# Exploring a minibinder for a cyclophilin-like domain

The target is a cyclophilin-like domain-containing protein from Alphaproteobacteria.

Target sequence: MAQEQIRISSDWGEVTATLADNKAAHALLEMLPLTIDMRDHLRQEKTGHLPSDLPELTRQRDFSTGTLGLWNSNHVVIYYSSGSVPAPGIIILGQITGDVSVFDQPGNVTVELTRLD

Starting minibinder: QTIEEYIEDDPVAKALYAEVKEAFKKGKLEKLPKNLLRLMALLIAEFLGEDFSEKYTVAERIKIIENFLSQ

Modelled complex:
């Protein structure tokens, strides 16, 4: 199967991410292109609001640097550090394959998510 | 301003606060994932306008949380 990739572009730089093979990541892909205003959260993540809910599936609490996650049904999260979230956890949408440290700085950032093909 | 008002538009912080409060009520803060203790201690410091150290031990983070929640 072809592995789906997306581009995440911002004033701080551009990275790619490989999407997970699950229904939530597929639904995210169907919404692209998106422009999302993201804010910094608790010195571990950038978070932003999606225009629509993604479908529910198994959640987990732990994440690694570069995880692309979903909080609730409609908050996409870029994790620029490793750690844990409170219950009920996040859905894993994908993994950033470039330098996620471009997001490891304070402040808000507008990102554009586009398909890489 | 209350901490509840401070975090009202932050769904992760609300979930964090709810989980930590429940653990505190049950006397089980030490059972929480260590990163949740860090996040809650950081949230408290931000709310109070106080310095936060990444070098706090687990015990120091628990103390910060207990002091805040026992008020």
């Amino acid at each position: 199967m072809a592995q789906e990739q997306i581009r995440i572009s911002s004033d701080w730089g551009e990275v790619t991410a490989t999407l997970a093979d699950n229904k939530a990541a597929h639904a995210l892909l169907e919404m692209l292109p998106l422009t999302i205003d993201m804010r910094d959260h608790l010195r571990q993540e950038k978070t932003g609001h999606l225009p629509s809910d993604l479908p529910e599936l198994t959640r987990q609490r732990d994440f690694s640097t570069g995880t692309l996650g979903l909080w609730n049904s409609n908050h996409v999260v870029i994790y620029y550090s490793s750690g844990s979230v409170p219950a009920p956890g996040i859905i894993i949408l994908g993994q950033i394959t470039g330098d996620v440290s471009v997001f490891d700085q304070p402040g808000n950032v507008t990102v554009e998510l586009t398909r890489l093909d | 301003q209350t901490i509840e008002e401070y975090i009202e538009d932050d769904p992760v912080a609300k979930a964090l606060y709810a989980e930590v409060k429940e653990a505190f009520k049950k006397g089980k803060l030490e059972k929480l994932p260590k990163n949740l203790l860090r996040l809650m201690a950081l949230l408290i410091a931000e709310f109070l306008g106080e310095d936060f150290s990444e070098k706090y031990t687990v015990a120091e983070r628990i103390k910060i949380i207990e002091n805040f929640l026992s008020q």

All structures and binding changes here come from computational modelling of the interface, not from measurement.

## 1. What does N35S do to the starting design?

Prediction: The replacement is tolerated, with little change, so the starting design remains the reference. In binder helix 3, N35 hydrogen-bonds to target Q44 and the S84 backbone, and rests against G83. The shorter serine keeps only the backbone bond, which suggests the other two contacts are dispensable here.

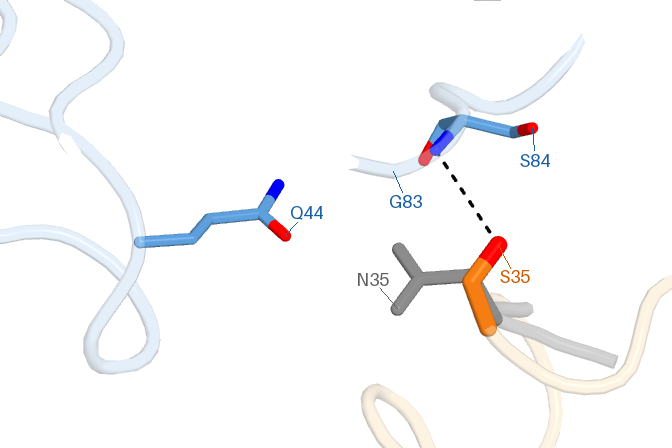
N35S near target Q44, G83 and S84, with the old side chain gray, the new one orange and target residues blue. The close-ups each come from a single predicted structure, whose polar contacts are dashed; the text goes by what most predictions agree on, which may be fewer bonds.

## 2. How do L16A, R38Q, L43F and E54A fare together?

Prediction: This design comes out far behind. All four original residues only graze the target, around its L42, R43, Q44 and P86. The variant cannot be placed reliably on the target, and those faint contacts do not explain the loss.

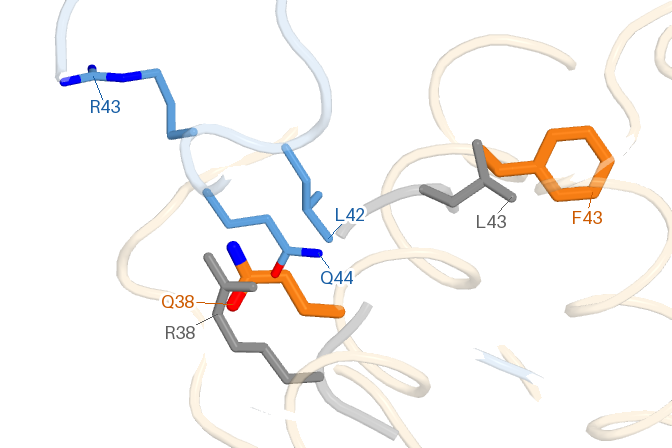
R38Q and L43F beside target L42, R43 and Q44.

## 3. What happens with L36Q?

Prediction: It is a poorer predicted binder, with no dependable binding pose. L36, in helix 3, lies against target V85 and P86. A polar amide probably suits that hydrophobic patch less well than leucine.

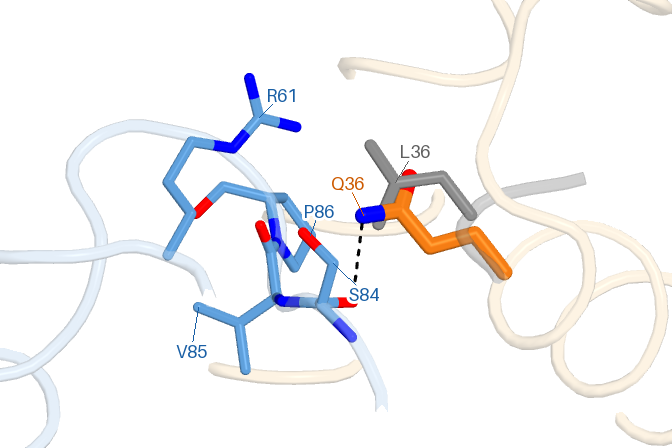
L36Q with target R61, S84, V85 and P86.

## 4. What about A15F, N35L, L36A and E54K?

Prediction: The set is predicted to be very damaging, and its pose is uncertain. A15, in helix 2, sits against target W71 and P86, where phenylalanine may not fit. Leucine cannot make N35's side-chain hydrogen bonds, and alanine offers less packing surface than L36. No single replacement can be blamed.

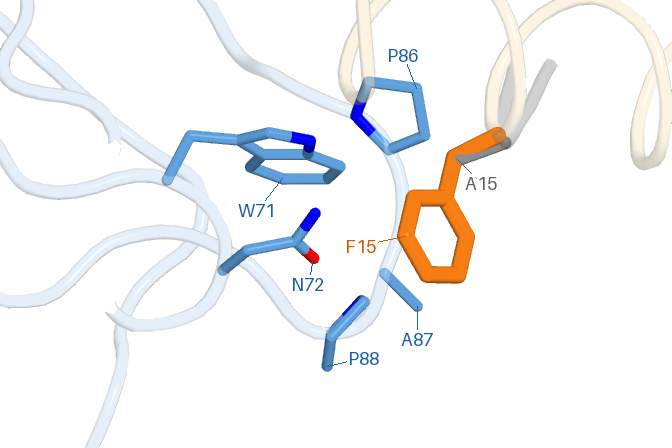
A15F near target W71, P86 and A87.

## 5. How do V12W, A13S, E19D and L42V compare?

Prediction: They come out behind, without a reliable pose. In the reference, V12 nestles against target H41, W71 and P86, E19 forms a salt bridge with target R61, and binder L42 meets target L42 and R43. A bulkier residue at 12 or shorter ones at 19 and 42 could each disturb the fit.

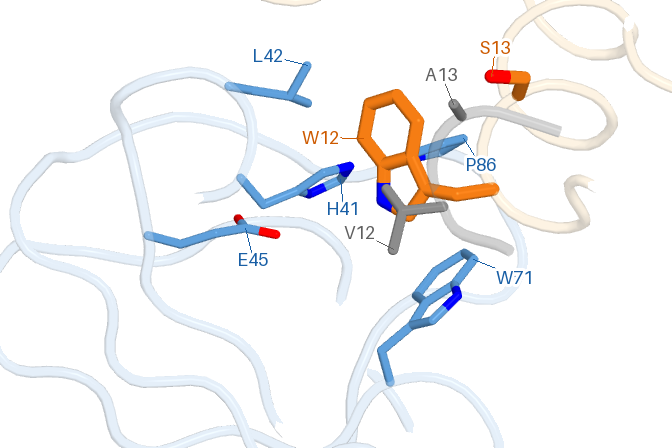
V12W and A13S near target H41, L42, W71 and P86.

## 6. What follows from E19L, L36S, L39Q and L43Y?

Prediction: The result is a much poorer predicted binder, and no clear pose emerges. The set removes the charge that pairs with target R61. It also makes two packing residues polar: L36, against target V85 and P86, and L39, against target L42 and Q44. Their separate effects cannot be read from this design.

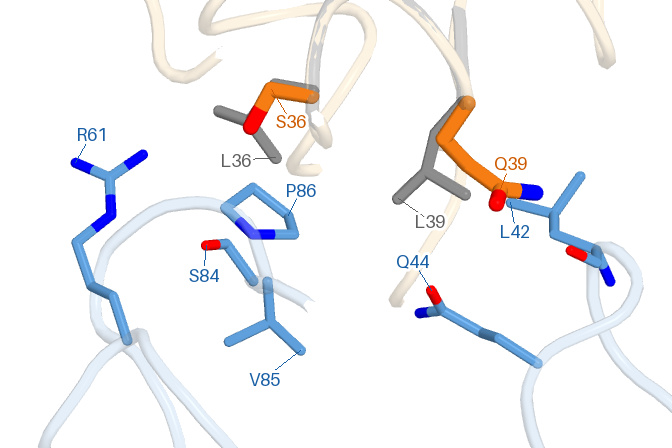
L39Q and L36S laid onto the reference pose, near target L42, Q44, V85 and P86.

## 7. What does E19R do alone?

Prediction: It falls far behind the reference. From helix 2, E19 pairs with target R61 and hydrogen-bonds to the A87 backbone. Arginine would bring two positive charges together, a plausible reason why the model finds no convincing pose.

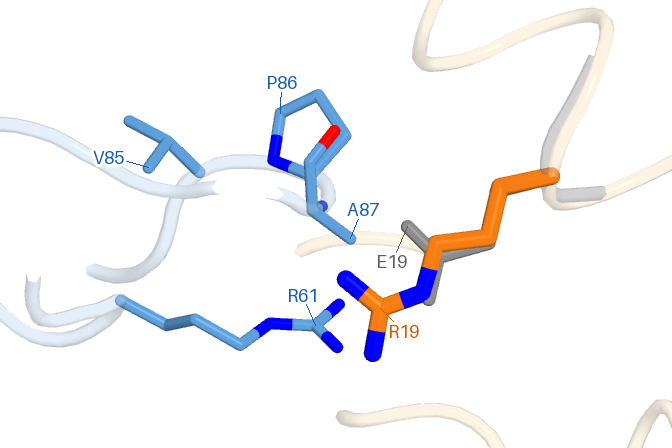
E19R laid onto the reference pose, near target R61, P86 and A87.

## 8. And L39Q alone?

Prediction: This replacement is predicted to be highly advantageous, and the design becomes the reference. Like leucine, glutamine packs against target L42 and Q44 from helix 3. Elsewhere, binder E54 gains a salt bridge with target R43, and binder E19 and P33 settle against target P86 and S84 respectively, while V12 loses P86.

An amide may suit this partly polar site better, though the local contacts alone do not explain the gain. Design 6 shows how a useful replacement can be hidden by its companions.

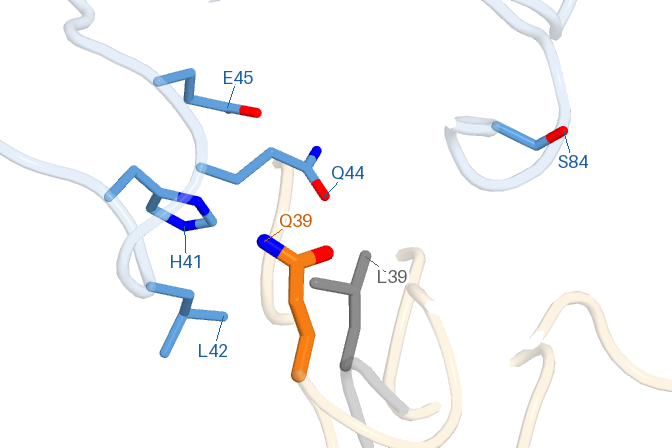
L39Q among target H41, L42, Q44, E45 and S84.

## 9. How does E19L fare on this reference?

Prediction: It is a far poorer predicted binder. Leucine gives up both the salt bridge to target R61 and the A87 backbone bond, and only brushes P86. Binder R38 also loses its bond to the target L42 backbone. A hydrophobic side chain seems no substitute for the carboxylate.

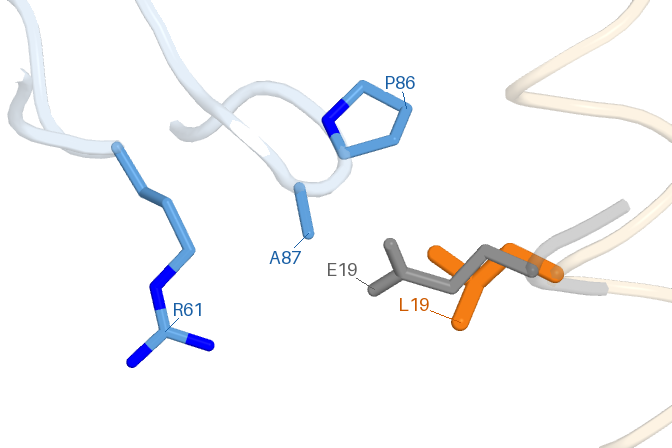
E19L beside target R61, P86 and A87.

## 10. What does N35S do alongside Q39?

Prediction: The design comes out ahead and becomes the reference. Serine keeps the bond to the target S84 backbone and packs against G83 and S84, but releases Q44. Binder R38 now bonds to Q44, and Q39 to the S84 backbone. V12 regains target P86, while the three contacts gained in design 8 disappear.

The smaller side chain may leave room for its neighbours' hydrogen bonds. Since the same replacement was neutral in design 1, its value appears to depend on Q39.

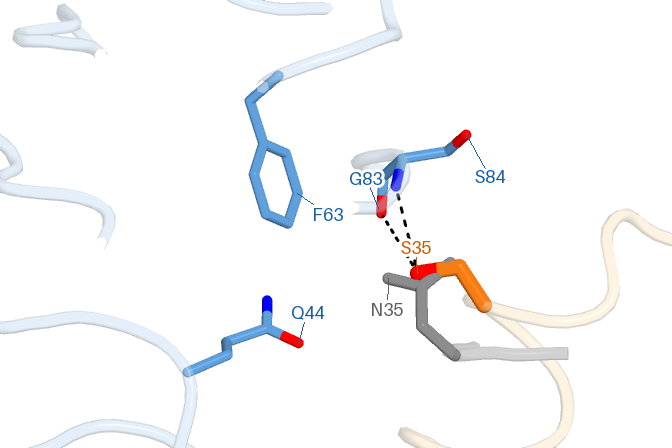
N35S near target Q44, F63, G83 and S84.

## 11. What is the effect of E19Q?

Prediction: It is predicted to be strongly damaging. Glutamine keeps the target A87 backbone bond and packs against P86 and A87, but cannot form the R61 salt bridge. Binder D10 also stops packing against target H41. With shape nearly unchanged, the missing negative charge is the likeliest cause.

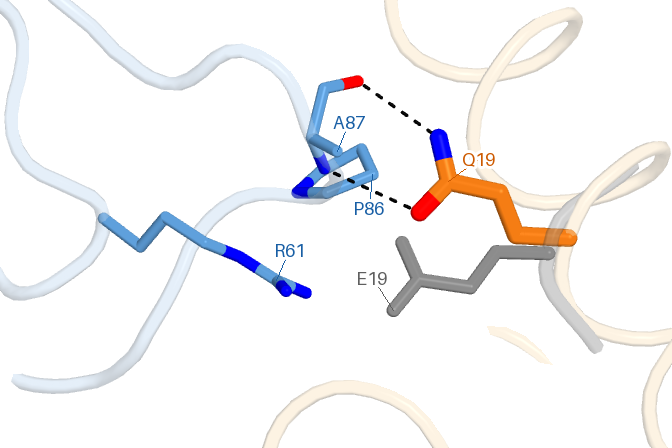
E19Q beside target R61, P86 and A87.

## 12. What does K21Y change?

Prediction: The design comes out about level, and the reference stays. Neither lysine nor tyrosine at this helix 2 position makes lasting contact with the target, which probably explains the indifference.

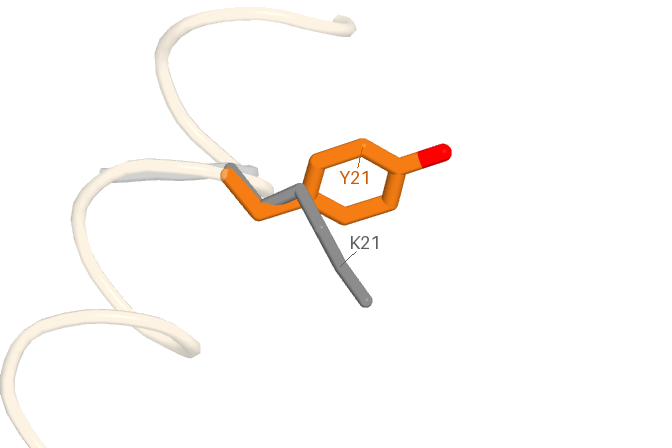
K21Y, with no target residue close enough to draw.

## 13. How does L16V compare?

Prediction: It comes out far behind. L16, in helix 2, only skims target L42 and P86, whereas valine packs against P86. Binder Q39 gains a bond to target Q44, but V12 loses P86, S35 stops packing on S84, and R38 loses Q44. Leucine may help position the binder's helices, which would make it more important than its light contacts suggest.

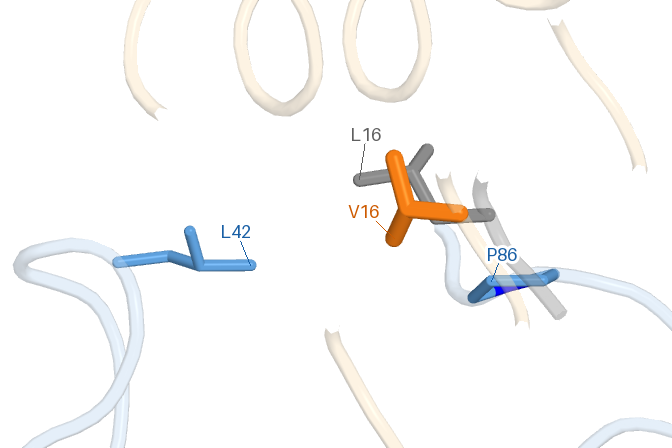
L16V near target L42 and P86.

## 14. What happens with S35Q?

Prediction: This is a much poorer predicted binder. Glutamine still touches target G83 and reaches Q44, but drops the S84 backbone bond that both serine and asparagine made. Binder R38 loses Q44, and Q39 shifts its bond from the backbone of target S84 to that of L42. The longer side chain seems to disrupt this network.

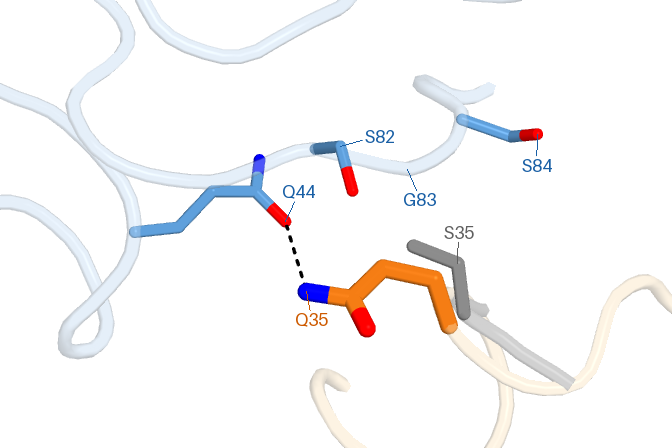
S35Q with target Q44, S82, G83 and S84.

## 15. What about A13K, E46D, Y56S and S70N?

Prediction: Together they fall behind the reference. K13 packs against target H41 and L42, where alanine only grazed H41. D46 hardly reaches the target, and binder positions 56 and 70 make no steady contact. Binder P33, R38 and Q39 gain contacts, but D10 loses its hold on target H41 and V12 loses P86. Lysine may displace D10, though its effect is not isolated.

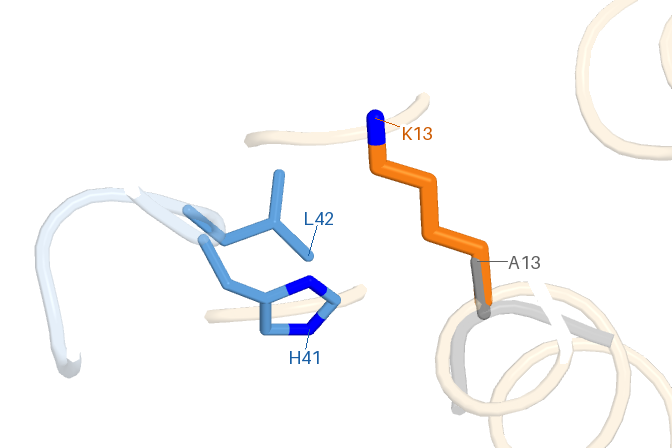
A13K beside target H41 and L42.

## 16. How do A13L, P33K, L43V and E46D fare?

Prediction: The combination is predicted to be advantageous and becomes the reference. L13 adds hydrophobic packing against target L42. In a binder loop, K33 forms a salt bridge with target D62 and packs against S84, which proline only brushed. D46, in helix 3, pairs with target R43, while V43, like the leucine it replaces, scarcely meets the target.

Binder L16 also settles against target P86, and Q39 bonds to Q44. The added packing and charge pairs plausibly help, but the credit cannot be divided. Notably, D46 made no such salt bridge in design 15.

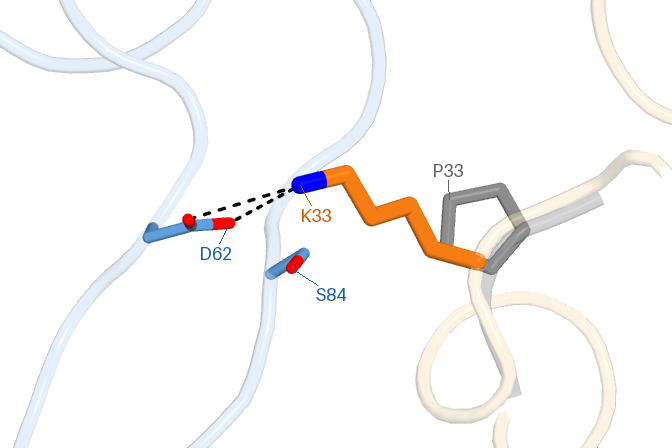
P33K near target D62 and S84.

## What does this target want from a binder?

Design 16 is the best overall, a far better predicted binder than the start, with a confidently modelled interface. It carries A13L, P33K, N35S, L39Q, L43V and E46D.

Final sequence: QTIEEYIEDDPVLKALYAEVKEAFKKGKLEKLKKSLLRQMALVIADFLGEDFSEKYTVAERIKIIENFLSQ

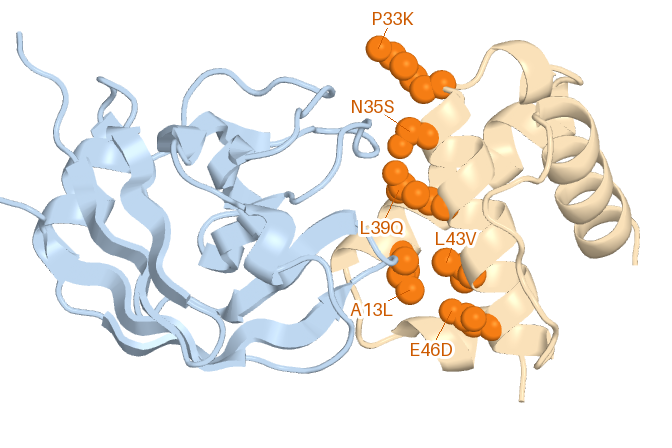
The final complex, with the target pale blue, the binder pale orange and side chains that differ from the start as orange spheres.

The predictions favor hydrophobic cover for target H41, L42, W71, V85 and P86, supplied by binder V12, L13, A15, L16, L36 and L42. Single replacements support leucine at 16 and 36, while evidence for the others comes only from combinations.

They also favor a polar network around target Q44 and S84, built from a small serine at binder position 35, glutamine at 39 and R38. Among charges, the clearest preference is for E19 opposite target R61. Binder D10, K33 and D46 pair with target R39, D62 and R43 respectively, though their individual value is untested.

The predictions argue against neutralizing or reversing the charge at binder position 19, lengthening 35 to glutamine, making 36 polar or shortening L16.